A nanobody against preprotein translocase subunit SecD

Target, SecD from Pseudomonadota (possibly a single domain): MWRSGFVVGLLVVAGCSGPPPAPQGEWSCISDDGRLFVDVAYVGDGMKRGTARMTQSDGALDFDVQMTFQGIWALKADKLTESMTVEIVSAIANGAPMPVENQAVLRNGFGAEQVATVKVTGPDAMALINDVYGLSCTRA

Starting nanobody: QVQLVESGGGLVQAGGSLRLSCAASGFTLRFKVVAWYRQAPGKEREWVAAIFILINLTKYADSVKGRFTISRDNAKNTVYLQMNSLKPEDTAVYYCYVNSSGDYWGQGTQVTVSA

Folding the sequences together gives this model.
């Protein structure tokens, strides 16, 4: 069973069963500004699903939005293209229900097609980065 | 490099209007909350207004409600503060602020309202 030097070059190809390569799997993610929390599953058939919470409570402009989503993803090289349908579970702004027009903009904003770069940052860690935000993710 | 640049300040008589701009470079404001603060001589910096750009959700300090309007232009990556019915008490340096992996402040623009 000696082929170790070869196997180092083939870590991706010939190894034992391990977690699927990023972005596949289940992840808990947080945005760079700490306001967006995402639990996401990227399934091998190109489906994604999960939950997200977007929250701020600094007193100036407060909101708490909880969402579920399901959608599609595809990876080409390190570019992840994804889109999804978003359902709002709850949406509070400044102590009151968020106006429906704001909720509609939020659904469309998160659901629209986006492209992110997948950066593997550790065996159970990745970052999803585009020109608008970055998510730091850890396998769940 | 992330930068916020305010403009549009100046001298105006009481009852007049000004429009301040906050232009961002080095990052996109769309998913950010942008706030305006002001500081009068000898006073603490105080919050004036804020906008969550993505959904156009806004909030105002009581002292400016009905007189000031915060708005956005995503194509220009810019936030505006329209200030109407200005009072001498609105005299201050006005700053825009974004929290995005850190605290980012502009250098400020002076607004002076004469009686």
């Amino acid at each position: 069973m000696w082929r170790s030097g070869f196997v180092v070059g083939l870590l991706v190809v010939a190894g034992c069963s391990g977690p699927p390569p990023a972005p596949q799997g289940e992840w808990s993610c947080i945005s760079d500004d700490g306001r967006l929390f995402v639990d996401v599953a990227y399934v091998g058939d190109g489906m994604k699903r999960g939950t997200a919470r977007m929250t701020q409570s600094d007193g100036a402009l407060d909101f708490d939005v909880q969402m579920t989503f399901q959608g599609i993803w595809a990876l080409k090289a390190d570019k992840l293209t994804e889109s999804m349908t978003v359902e709002i579970v709850s949406a509070i702004a400044n102590g009151a229900p968020m106006p429906v027009e704001n909720q509609a903009v939020l659904r469309n904003g998160f659901g629209a097609e986006q492209v992110a770069t997948v950066k593997v940052t550790g065996p159970d860690a990745m970052a999803l980065i585009n020109d608008v935000y970055g998510l730091s993710c850890t396998r769940a | 490099q992330v930068q916020l640049v305010e403009s549009g300040g100046g001298l105006v008589q009481a009852g007049g209007s000004l429009r301040l701009s906050c232009a961002a470079s080095g990052f996109t404001l769309r998913f950010k909350v942008v706030a305006w603060y002001r500081q009068a001589p000898g006073k603490e910096r105080e919050w004036v207004a804020a906008i969550f750009i993505l959904i156009n959700l806004t909030k105002y300090a009581d002292s400016v409600k009905g007189r000031f309007t915060i708005s956005r232009d995503n194509a220009k990556n810019t936030v505006y503060l329209q200030m109407n019915s200005l009072k001498p008490e609105d005299t201050a340096v006005y700053y825009c602020y974004v929290n995005s992996s850190g605290d980012y402040w502009g250098q400020g623009t002076q607004v002076t309202v004469s009686a």

The site on the target combined a nonpolar surface (M54, L61, F63, A93, M98), helical residues (N102, V105, L106, G109, F110) and loops carrying D32, D33, R35, A60, D131 and V132. Residues are numbered sequentially along each chain, not by an antibody scheme, and belong to the binder unless assigned to the target. All structures and effects on binding were computed, and none was measured. Each round modified the reference, the best design up to that point.

1. T28P/F52I replaced a CDR1 threonine hydrogen-bonded to the backbone of target D131 and a CDR2 phenylalanine resting on target M54 and F63. The predicted result was a large loss of binding. No reliable complex emerged. Proline may have distorted CDR1, or isoleucine may have fitted poorly, but the two effects could not be separated.

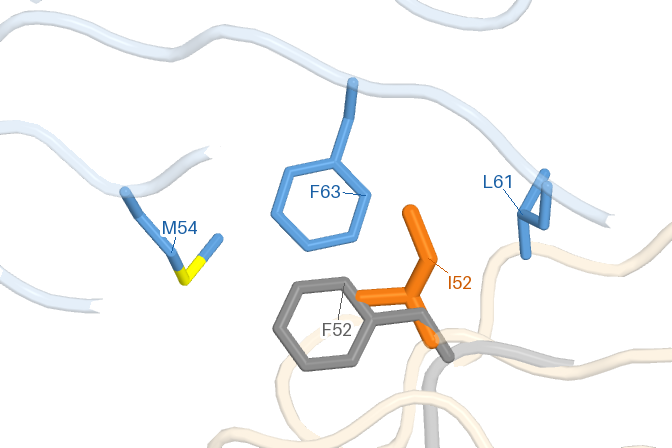
F52I beside target M54, L61 and F63, with the old side chain gray, the new one orange and target residues blue. Only one of the repeated predictions is pictured each time, with dashes for its possible hydrogen bonds; the discussion ignores those that don't recur across predictions.

2. T28S/F31M changed the same threonine and a CDR1 ring lying against target F110, V132 and Y133. Computed binding improved relative to the reference. S28 only grazed target D131 and V132, M31 kept V132, and N56 gained a hydrogen bond involving the backbone with target N102. The sparser CDR1 contacts did not explain the gain. Both replacements were carried forward.

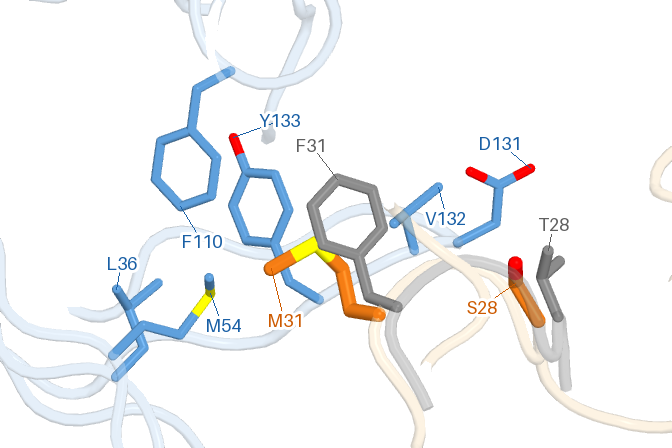
T28S/F31M with target F110, D131, V132 and Y133.

3. N99R/S100R altered CDR3, where N99 made a backbone hydrogen bond with target R35 and S100 brushed target D32 and D33. The pair was predicted to favor binding. Both arginines hydrogen-bonded to the backbone of target D33, R100 through its own backbone. S28 formed a backbone bond with target D131 and V33 reached target R35, while the N56 bond disappeared. Positive charge plausibly suited the acidic loop, despite R99 lying near target R35. This design became the reference.

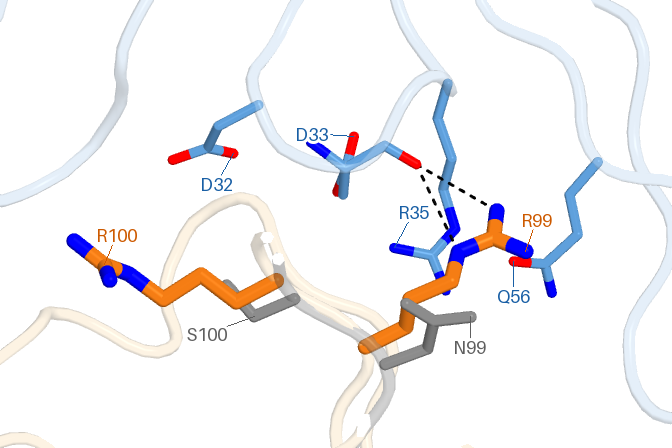
N99R/S100R with target D32, D33, R35 and Q56.

4. V33W/I55N replaced a CDR1 valine touching target R35, L61 and F63, and a CDR2 isoleucine nestled against target M98, V105 and L106. The modelled consequence was a large loss of binding, with no dependable placement of the binder. Tryptophan may have been too bulky, or asparagine too polar for its hydrophobic surroundings.

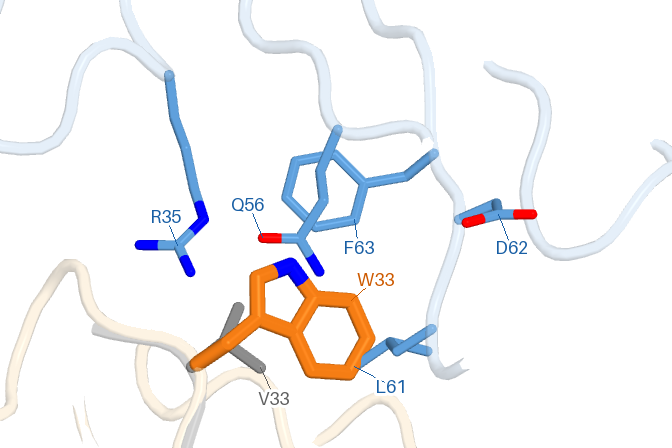
V33W, laid onto the earlier design's pose, with target R35, Q56, L61 and F63.

5. S28G/F52Y changed the serine adjoining target D131 and V132 and the ring on target M54 and F63. Predicted binding was essentially unchanged. G28 preserved the bond to target D131, which needed only backbone atoms, and Y52 kept both ring contacts, suggesting room for a hydroxyl. K32 exchanged a salt bridge with target D33 for a hydrogen bond to the backbone of target V132. The reference was retained.

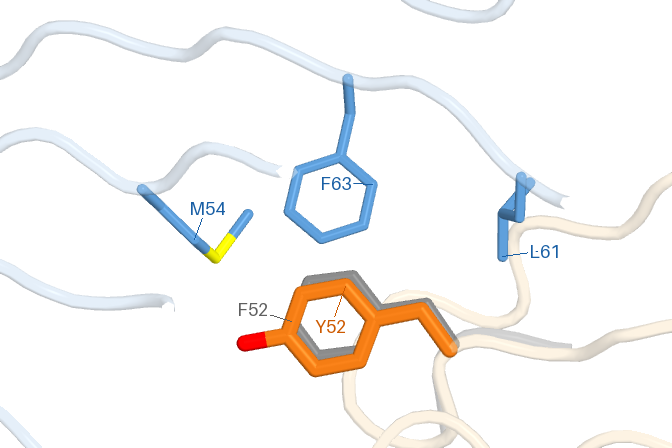
F52Y with target M54, L61 and F63.

6. F52S/R100Y replaced that same ring and the arginine whose backbone paired with target D33. The influence on computed binding was about neutral, so neither was kept. Both new residues made only faint contact, and K32 lost its salt bridges to target D32 and D33. However, L54 reached target M54, V33 met target Q56, and K32 bonded to the backbone of target V132. These shifts may have compensated for the missing ring.

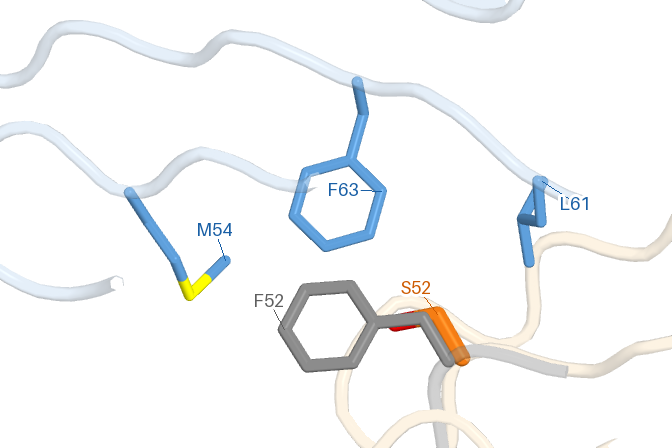
F52S with target M54, L61 and F63.

7. V33Y/I55K again changed the valine on target R35, L61 and F63 and the isoleucine on target M98, V105 and L106. A large loss of binding was predicted, and no credible complex formed. As in round 4, added bulk at 33 coincided with lost hydrophobicity at 55, and either could have been responsible.

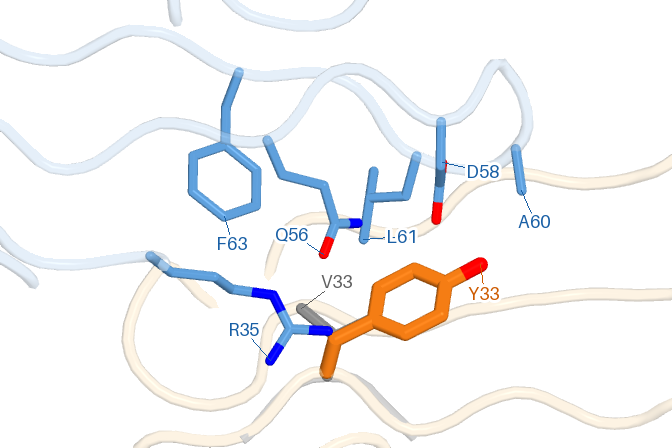
V33Y, laid onto the earlier design's pose, with target R35, Q56, L61 and F63.

8. L54Y/L57F enlarged two CDR2 leucines, the first touching target F110 and the second target L61, F63 and A93. Modelled binding was far weaker than for the reference. Y54 spread across target L106, G109 and F110 and hydrogen-bonded to the G109 backbone, while F57 left target F63 and reached N94 and P99. R30 lost its own bond to target G109, and S28 lost target D131 and V132. The larger rings may have gained local contact by displacing CDR1.

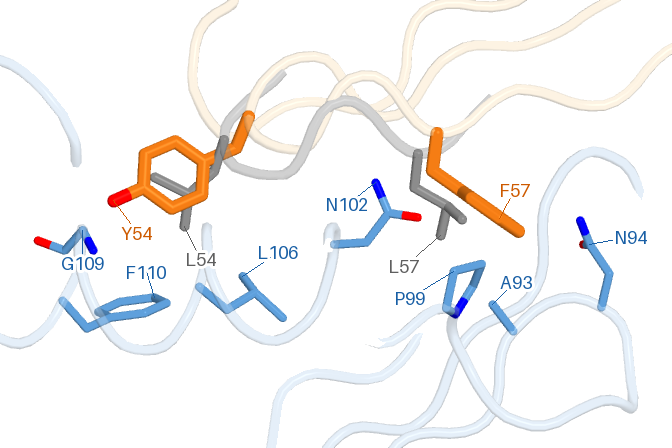
L54Y/L57F with target A93, N94, P99, L106, G109 and F110.

9. V33Y/S101D changed the valine on target R35, L61 and F63 and a CDR3 serine skirting target D32. The pair was predicted to disfavor binding strongly. Y33 touched target Q56 and L61 but not R35 or F63, and D101 remained marginal. K32 lost both salt bridges, despite new contacts of K32 with target V132 and M31 with target Y133. A poorly fitting ring and an acid beside the acidic loop were both plausible causes.

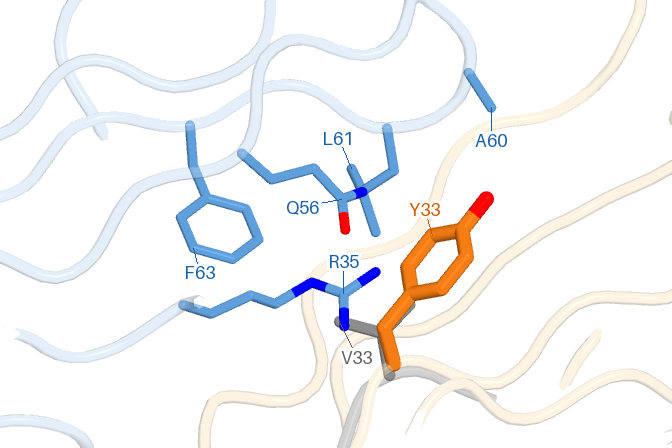
V33Y with target R35, Q56, L61 and F63.

10. I55L/K59N replaced the isoleucine on target M98, V105 and L106 and a CDR2 lysine that bonded to the backbone of target G59 and A60 and lay along A60, L61 and N94. The predicted result was improved binding. L55 kept the hydrophobic contacts and a backbone hydrogen bond with target N102, and now also nestled against that residue. N59 retained target A60 and L61. L54 moved from target F110 to V105, and K32 lost its bridge to target D33. Leucine may have fitted the helix better, although its effect was not isolated. Both replacements entered the reference.

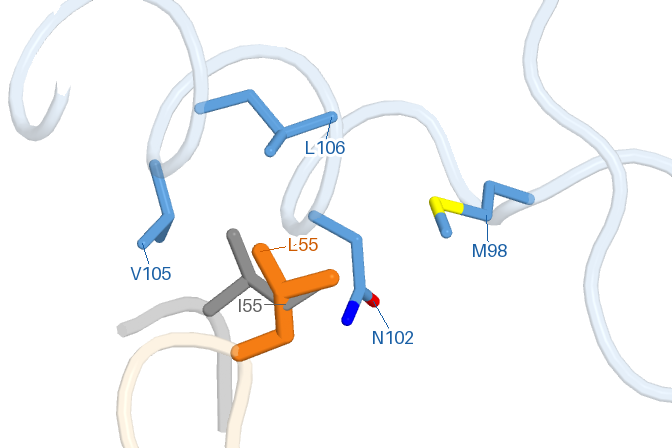
I55L with target M98, N102, V105 and L106.

11. F52W/T58I changed the ring on target M54 and F63 and a CDR2 threonine at the fringe of target L61 and N94. Computed binding weakened. W52 additionally reached target V65 and L106, but I58 made no stable contact and L57 lost target F63. The indole may have crowded its neighbor off that residue.

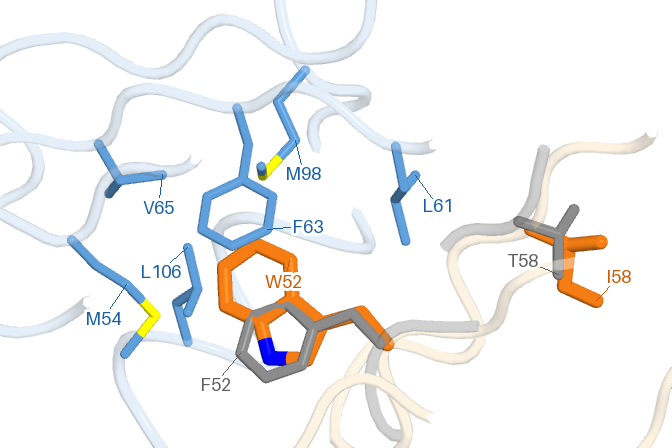
F52W/T58I with target M54, L61, F63, V65 and L106.

12. L54I/S101I replaced the leucine on target V105 and the serine near target D32. The pair was predicted to disfavor binding. I54 only skimmed target V105 and G109, and L57 again lost target F63. I101 settled against target D32 and K32 regained its bridge to target D33, but these gains apparently did not offset looser CDR2 packing.

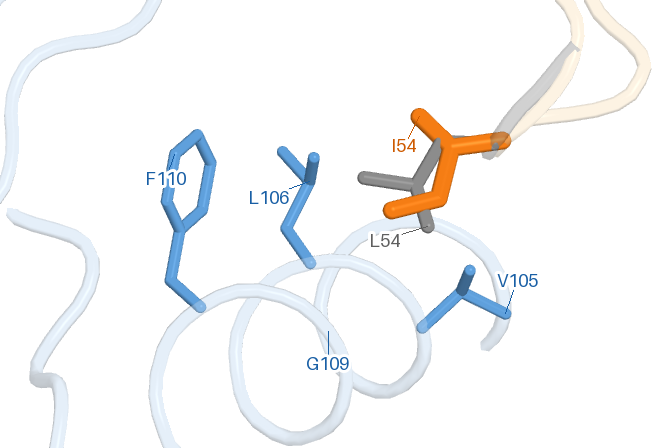
L54I with target V105, L106, G109 and F110.

13. L54G/N59K removed the side chain on target V105 and restored lysine where asparagine held target A60 and L61. The expected result was a loss of binding. K59 recovered its earlier contacts, but G54 scarcely reached target V105 and L55 lost target M98. S28 lost target D131 and V132, with R30 taking up V132. Glycine may have loosened CDR2, although the reversal at 59 could also have contributed.

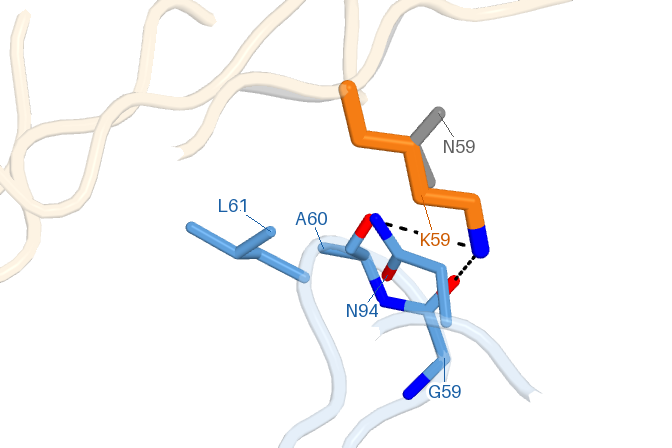
N59K with target G59, A60, L61 and N94.

14. V33Y/N59S changed the valine on target R35, L61 and F63 and the asparagine on target A60 and L61. Predicted binding was weaker than for the reference. Y33 again lacked target R35 and F63, though it hydrogen-bonded to target D58, and R100 formed a salt bridge with target D32. S59 kept only the bond to target A60, while A50 lost target L61 and L57 lost target A93. The new polar bonds seemingly did not repay the lost nonpolar contact.

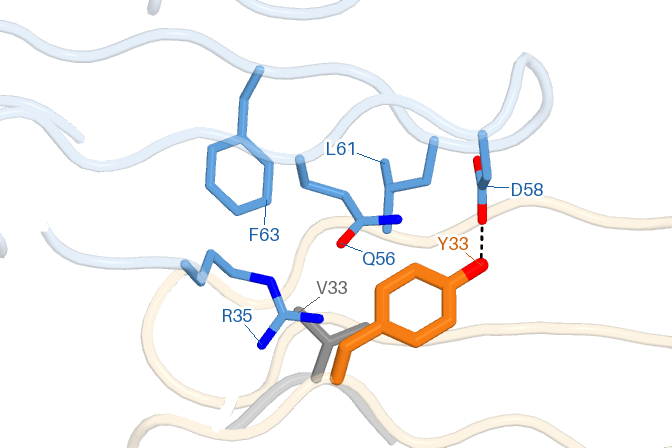
V33Y with target R35, Q56, D58, L61 and F63.

15. L54I/R99S replaced the leucine on target V105 and the arginine that lay against target D33 and bonded to its backbone. The pair strongly disfavored binding in the prediction. I54 shifted to target G109, and S99 made a backbone hydrogen bond with target R35 instead of holding D33, although K32 regained its bridge to D33. The drop exceeded that in round 12, which shared L54I, suggesting that R99 mattered, though the accompanying replacements differed.

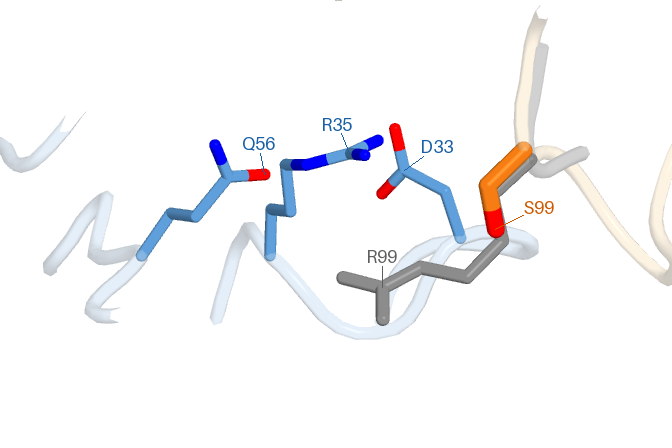
R99S with target D33, R35 and Q56.

The best design was that of round 10, carrying T28S/F31M/I55L/K59N/N99R/S100R. It had a confidently modelled interface and was predicted to bind far better than the starting nanobody.

Final sequence: QVQLVESGGGLVQAGGSLRLSCAASGFSLRMKVVAWYRQAPGKEREWVAAIFILLNLTNYADSVKGRFTISRDNAKNTVYLQMNSLKPEDTAVYYCYVRRSGDYWGQGTQVTVSA

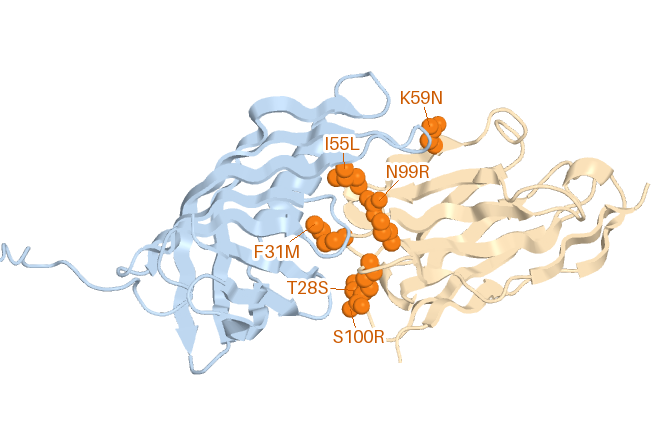
The final complex, with the target pale blue, the binder pale orange and side chains differing from the start as orange spheres.

The predictions favored a binder with moderately sized hydrophobic side chains at the center: V33 and L57 on target L61 and F63, and L54 and L55 against the helix around target V105. Framework W47 and CDR2 A50 and N59 covered target A60 and L61. Position 52 was more permissive, with phenylalanine, tyrosine and serine all appearing in comparable designs. At the edges, the favored design had a small residue at 28 bonding through its backbone to target D131, methionine at 31 on target F110 and V132, and basic residues, particularly K32 and R99, facing target D32 and D33.

Disfavored designs included every one with an aromatic residue at 33, a polar residue at 55 or a replacement for L54, as well as those with proline at 28, isoleucine or tryptophan at 52, phenylalanine at 57, serine at 59 or 99, or aspartate or isoleucine at 101. Because replacements came in pairs, these individual preferences remain inferences.